Interviewer: The target is a putative flavin reductase from Chloroflexota: MVDPQNMRDTLRFWASGVSVVTTMNNDKPAGMTASAFNSLSLDPPQIVVCLHKSAYTAQMIQQSGTFAISLLSDDQRRVSELFAGRIAVEDISSRFNGLDTITAITGSPILSEAIAWLDCEVAKLHDGDTHWIIVGKVMAAGNSDARDPLIYFNRGYHQLGNSIEPGR

The starting minibinder has 68 residues: MTEKEVEDELEEEIEDTYDKVENGIGSKTHEEKEEELIKRYLKLGKENPELESVYYQAEDYAEFFLGN

Predicted starting complex, target first:
């Protein structure tokens, strides 16, 4: 099998958006920055997110059965760093202090300044050894076409460059 | 040492590690120094149940910045 460091060194070249996965469990919010997010299907409307089994937020999602995905805007780098543990807070729920959030169907917090969001019920949890593979049934979704996405590439944050498609 | 004091030290050490790598101080890459720092705090949290928040903060850091 490939050396873990070689795998890490290779995967940093996979450019992605940045997401924050959130939940509300017994009136306590939790959330974490996640990179292992993707769509799964439109009919039924499903997504997949992979979270480390020991993560506090992953444990809270297992208990609540619900979560939201906020796709970050390019002015939300500090939000990404906050939910990824680069900025110290008193506890995981304190990450939400001073943030503007909304809810849709499940009660999971949605970061209102995100470029897009998906509000989900947990449909399945698959054992991925170190991680849960979480299939989410999308109950509601929203977006803002006035914003640009936050990009992560080569261990750094980026904004979109110029479009390479003329007139689009 | 309180949990808040440990959390503040973690944030300060992250910032200090970043500054040293950017200024060419020491022989290790930024990534190597981050990994060593986070492993230390993961171990500290496992050994000290009262530092549960420190453990989860370090776990989230490792997941996004070091595991991707």
């Amino acid at each position: 099998m490939v050396d873990p460091q070689n795998m890490r060194d290779t995967l940093r070249f996979w450019a992605s958006g940045v997401s924050v996965v959130t939940t509300m469990n017994n009136d306590k919010p939790a959330g974490m920055t996640a990179s292992a997010f993707n769509s799964l299907s439109l009919d039924p409307p499903q997504i997949v997110v992979c979270l480390h089994k020991s993560a506090y937020t992953a444990q809270m999602i297992q208990q609540s059965g619900t979560f939201a995905i906020s796709l970050l805007s390019d002015d939300q780098r500090r939000v990404s760093e906050l939910f990824a543990g680069r900025i110290a807070v008193e506890d995981i729920s304190s990450r939400f202090n001073g943030l503007d959030t909304i809810t849709a169907i499940t009660g999971s917090p949605i970061l209102s300044e995100a470029i897009a969001w998906l509000d989900c019920e947990v449909a399945k949890l698959h054992d991925g050894d170190t991680h849960w593979i979480i299939v989410g049934k999308v109950m509601a979704a929203g977006n803002s076409d006035a914003r640009d996405p936050l990009i992560y590439f080569n261990r750094g944050y980026h904004q979109l460059g110029n479009s390479i498609e003329p007139g689009r | 040492m309180t949990e808040k004091e440990v959390e503040d030290e973690l944030e300060e050490e992250i910032e200090d590690t970043y500054d040293k790598v950017e200024n060419g101080i020491g022989s290790k890459t930024h990534e190597e120094k981050e990994e060593e720092l986070i492993k230390r705090y993961l171990k500290l949290g496992k050994e000290n149940p009262e530092l549960e928040s420190v453990y989860y903060q370090a776990e989230d850091y490792a997941e996004f910045f070091l595991g991707n």

Where do they meet?

Designer: Mostly along the binder's third helix, which faces the target's Ala84, the following loop and Arg95. The target's Arg8 and Arg155 add more positive charge to the site. All structures and outcomes here are computed predictions, not measurements.

Interviewer: What happens with E11M and D60W?

Designer: Together they are predicted to impair binding severely. Binder Glu11 originally hydrogen-bonds to the target's Ala88 backbone, and binder Asp60 pairs with target Arg95. Replacing that acid with a bulky ring may be costly, but the variant cannot be placed reliably.

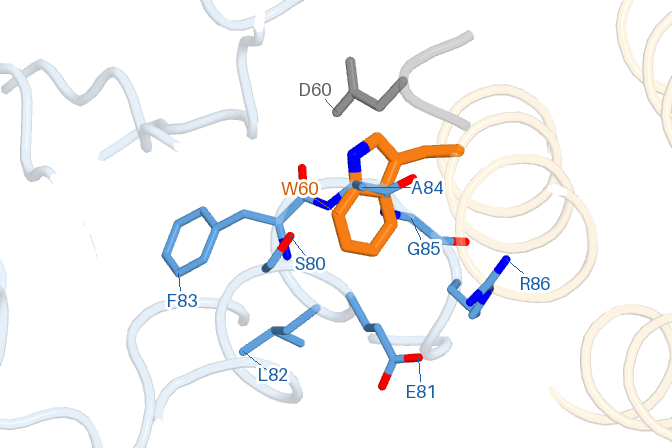
D60W overlaid on the earlier pose near target Ala84, with the old side chain gray, the new orange and target residues blue. The close-ups each come from a single predicted structure, whose polar contacts are dashed; the description keeps to bonds found in a majority of the models.

Interviewer: And E3K with E7H, in helix 1?

Designer: Computed binding goes up sharply. Both glutamates only graze the target, near its like-charged Glu90. In a shifted pose, binder Lys3 pairs with that acid, while binder His7 hydrogen-bonds to the target's Gly85 backbone and rests against its Ala88. Either change could be responsible. This becomes the parent sequence, the baseline for further steps.

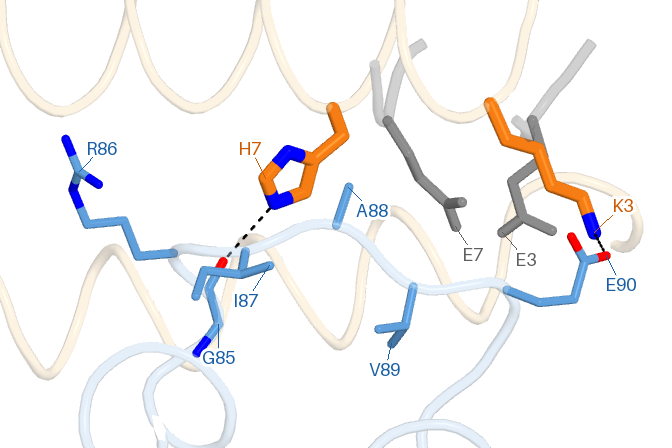
E3K and E7H beside target Gly85 through Glu90.

Interviewer: What about G67F?

Designer: It is predicted to be harmful. The ring, at the end of helix 3, merely brushes target Arg8 and Ser35, and binder Phe65 loses its backbone hydrogen bond to target Arg155. Glycine's flexibility may matter here.

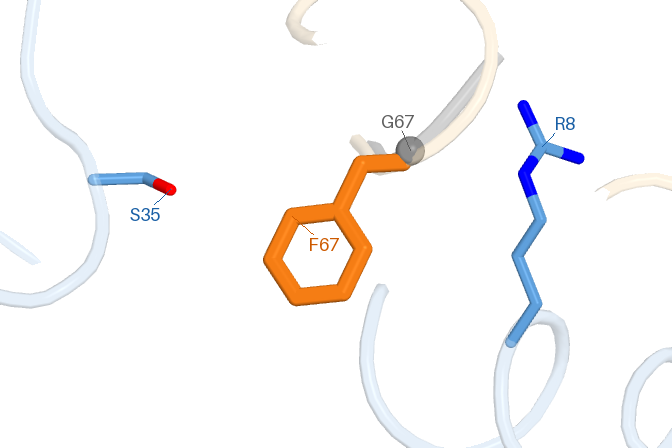
G67F near target Arg8 and Ser35.

Interviewer: How does Y18Q fare, in helix 1?

Designer: Computed binding goes down. The tyrosine lies against target Arg155 and hydrogen-bonds to it. Glutamine engages target Arg86 instead, the pose shifts, and binder His7 loses its bond to the loop.

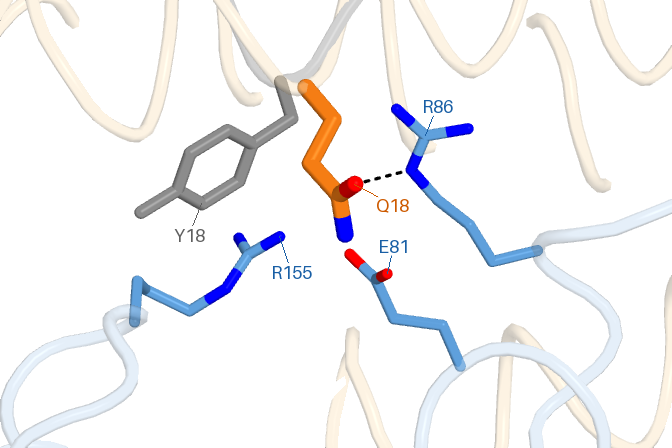
Y18Q near target Arg86 and Arg155, with the old binder overlaid on the new pose.

Interviewer: Suppose we combine K3A and E35F?

Designer: That is predicted to diminish binding. Alanine gives up the salt bridge to target Glu90. In helix 2, phenylalanine trades a hydrogen bond with target His52 for contact with target Arg8. The pose also moves, so blame is hard to assign.

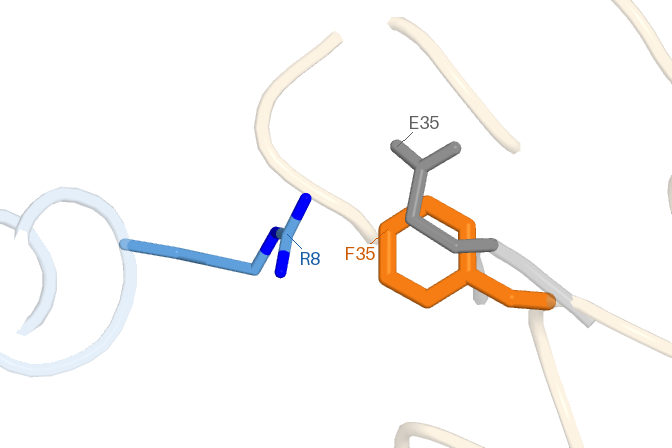
E35F near target Arg8, with the old binder overlaid on the new pose.

Interviewer: And K3Q with L66F?

Designer: The pair is predicted to be harmless but no better, so the parent sequence stays. Glutamine loses the salt bridge to target Glu90, suggesting it is dispensable here. Binder position 66 still bonds to target Arg8 through its backbone, which either side chain allows.

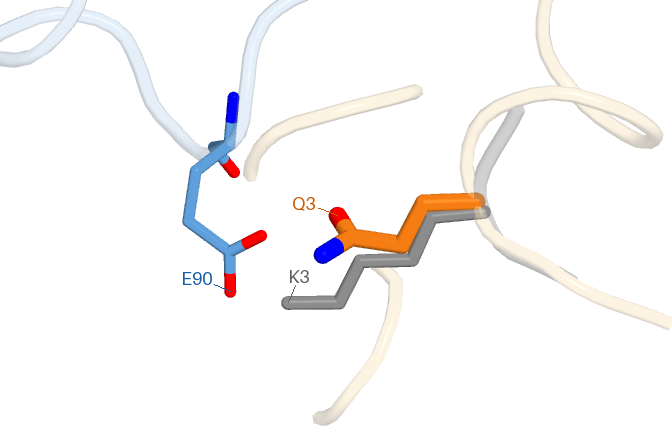
K3Q near target Glu90.

Interviewer: What do E59I and E63I do in helix 3?

Designer: They are predicted to improve binding, and both join the parent sequence. Hydrogen bonds to target Ser54 and His131 disappear, leaving the isoleucines against target Ser54 and His52. Nonpolar side chains may suit this patch because they are cheaper to bury than charges.

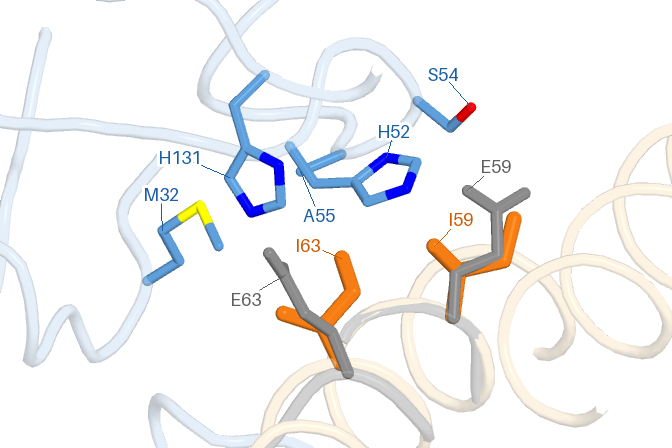
E59I and E63I near target His52, Ser54 and His131.

Interviewer: What of H30Y, in helix 2?

Designer: Computed binding holds about level, and the change is set aside. Tyrosine loses histidine's hydrogen bond to target Gln5 but lies against both that residue and target Arg8, which may suffice.

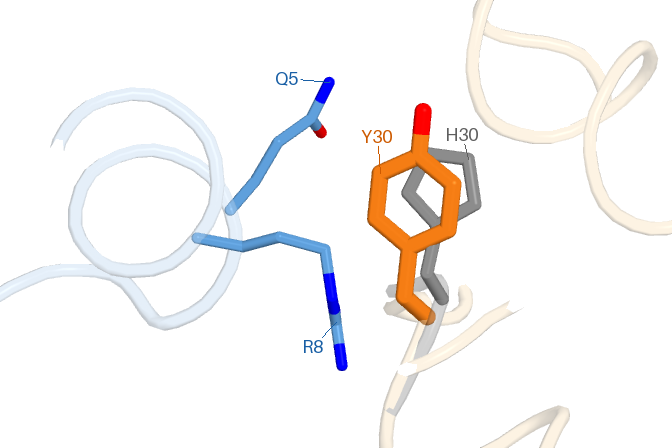
H30Y beside target Gln5 and Arg8.

Interviewer: And Q57I, in helix 3?

Designer: It is predicted to be harmless, without earning a place. Glutamine touches target Val89 and hydrogen-bonds to its backbone. Isoleucine fits against target Gly85, Val89 and Asp91, and that broader contact may offset the missing bond.

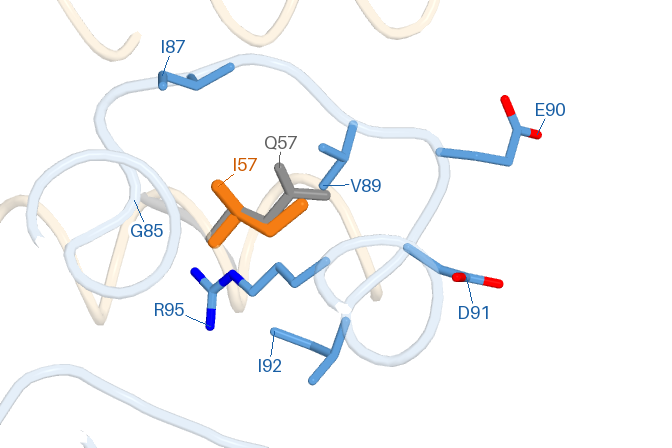
Q57I among target Gly85, Val89 and Asp91.

Interviewer: How about S53R with N68Q?

Designer: This step is predicted to impair binding. The arginine, in helix 3, pairs with target Asp91 but approaches the positive target Lys28 and loses serine's bond to the target's Ile92 backbone. The terminal glutamine drops a hydrogen bond to target Ser35. Either change might outweigh the new salt bridge.

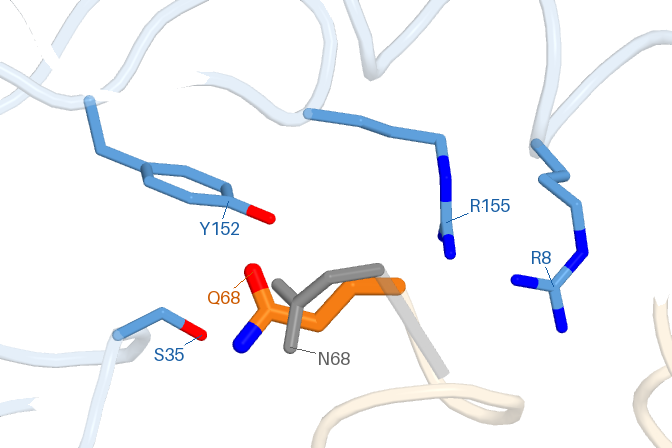
N68Q near target Arg8, Ser35 and Arg155.

Interviewer: And V21Q with F64M?

Designer: Computed binding falls. Binder position 21 has little target contact either way. At binder position 64, methionine keeps touching target Ala84 but lacks the ring's contact with target Tyr152, a plausible though unisolated cause.

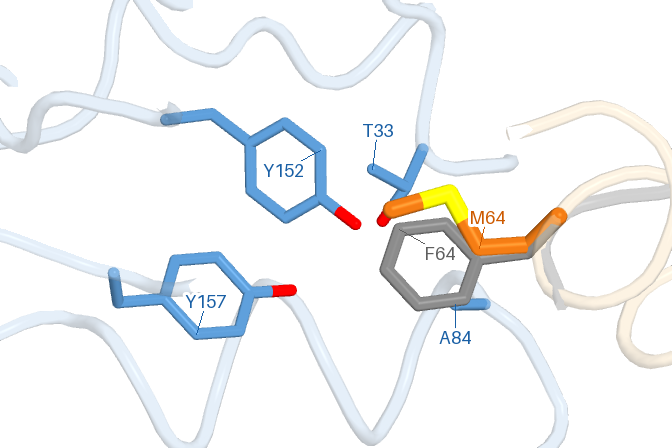
F64M among target Thr33, Ala84 and Tyr152.

Interviewer: What comes of Y18W and E22D?

Designer: They are predicted to be harmful. Tryptophan still meets target Arg8 and Arg155, but without tyrosine's hydrogen bond to the latter. Aspartate loses glutamate's salt bridge to target Arg8, perhaps because it is shorter.

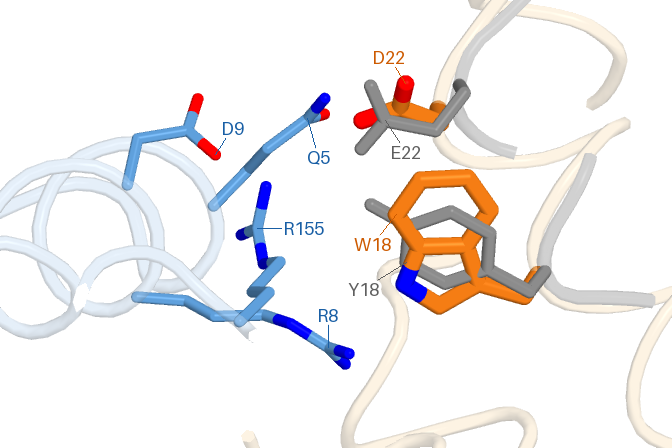
Y18W and E22D near target Arg8 and Arg155.

Interviewer: And K3R with H30Q?

Designer: Computed binding drops. Arginine bonds to the backbone of target Glu90 instead of pairing with its charge, and glutamine moves histidine's hydrogen bond from target Gln5 to Arg8. Binder His7 and Phe65 also lose hydrogen bonds, so the cost may be indirect.

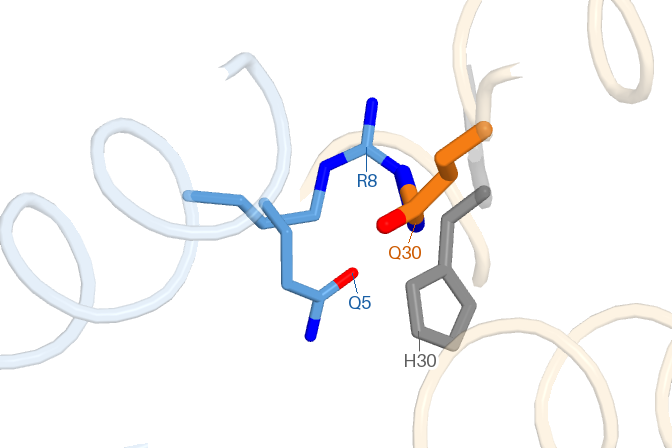
H30Q beside target Gln5 and Arg8.

Interviewer: What does Q57A do?

Designer: It is predicted to diminish binding greatly. Alanine scarcely reaches the target loop, losing glutamine's hold on Val89 there, and binder Tyr18 leaves target Arg155. Since isoleucine is tolerated, filling this space probably matters more than polarity.

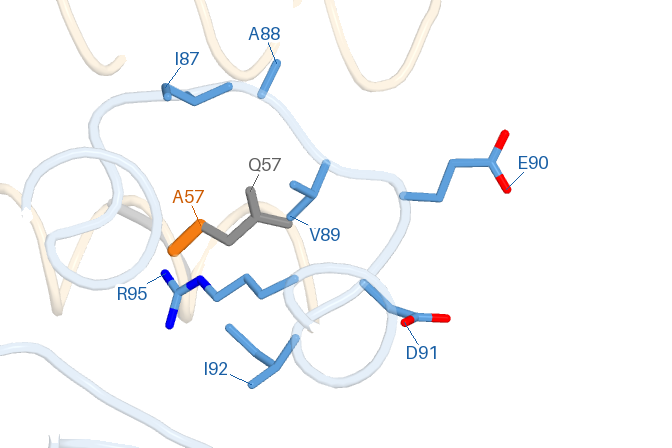
Q57A near target Val89, Ile92 and Arg95.

Interviewer: And E35Q with L42F, in helix 2?

Designer: That pair is predicted to impair binding. Glutamine keeps the hydrogen bond to target His52, and binder position 42 stays peripheral. Binder Glu22 loses its salt bridge to target Arg8, but the local contacts offer no clear explanation.

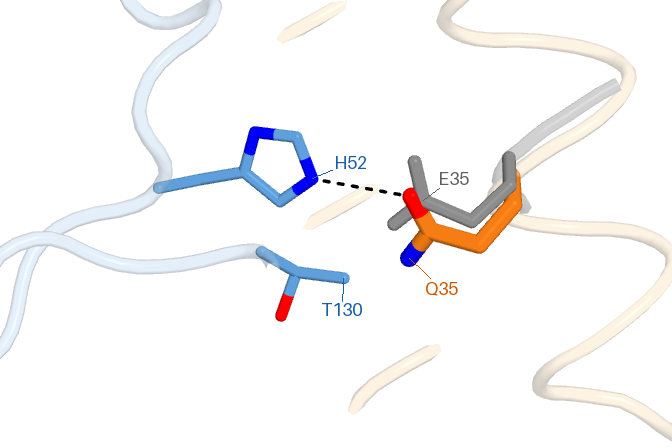
E35Q near target His52 and Thr130.

Interviewer: How does E11I fare, in helix 1?

Designer: It is predicted to boost binding, and enters the parent sequence. Isoleucine only skims target Arg86, glutamate's former salt-bridge partner. Binder Glu15 takes over that pairing and binder Lys4 settles against target Ala88, so the benefit may come through neighbours.

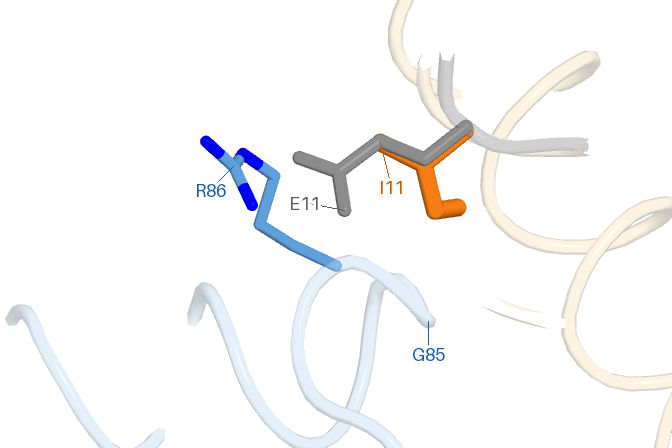
E11I beside target Gly85 and Arg86.

Interviewer: What about Y61L, in helix 3?

Designer: Computed binding goes down. Leucine retains the backbone bond to target Ala84 and contact with target Gly85 and Arg86. However, binder Lys4, His7 and Tyr18 each lose an interaction, suggesting the ring helps position helix 1.

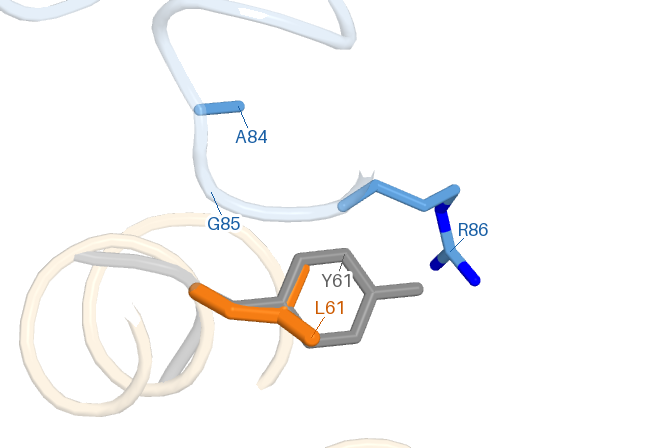
Y61L against target Ala84, Gly85 and Arg86.

Interviewer: And H30I?

Designer: It is predicted to be harmless, with no gain to carry forward. Isoleucine stays against target Arg8 without bonding to target Gln5, again suggesting that bond is optional.

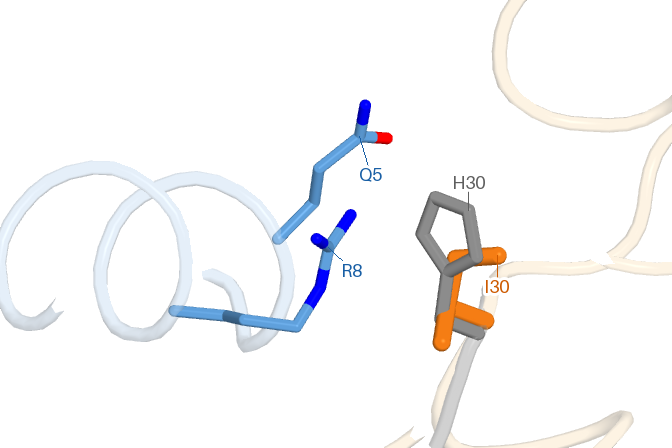
H30I beside target Gln5 and Arg8.

Interviewer: Which design ranks best overall?

Designer: The one carrying E3K, E7H, E11I, E59I and E63I, predicted to bind far better than the start: MTKKEVHDELIEEIEDTYDKVENGIGSKTHEEKEEELIKRYLKLGKENPELESVYYQAIDYAIFFLGN

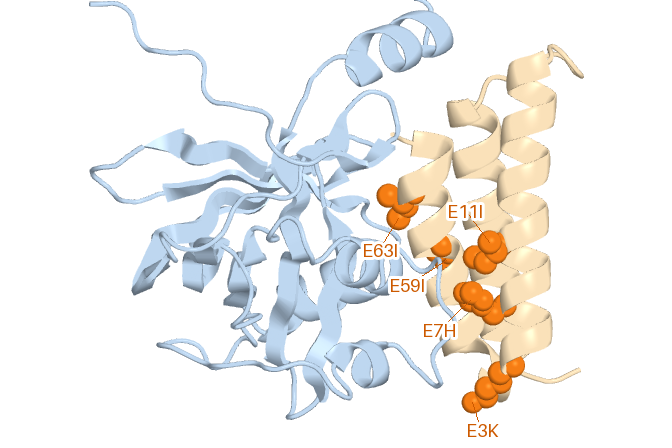
The final complex, with the target pale blue, the binder pale orange and side chains differing from the start as orange spheres.

Interviewer: So what does this target want from a binder?

Designer: The predictions favor fewer acids on helix 1 facing the target's Gly85 to Glu90 loop, with Lys3, His7 and Ile11 in the binder. They also favor the isoleucine pair at binder positions 59 and 63, against target Ser54 and His52. Acids remain where they meet arginines: binder Glu15 with target Arg86, and binder Asp60 with target Arg95.

Elsewhere on the binder, they favor tyrosine at 18 and 61, a space-filling glutamine or isoleucine at 57, and probably phenylalanine at 64, while position 30 is more forgiving. They argue against shrinking 57 or putting a ring at 67 and, less certainly because those changes come paired, against large aromatics at 35 and 60.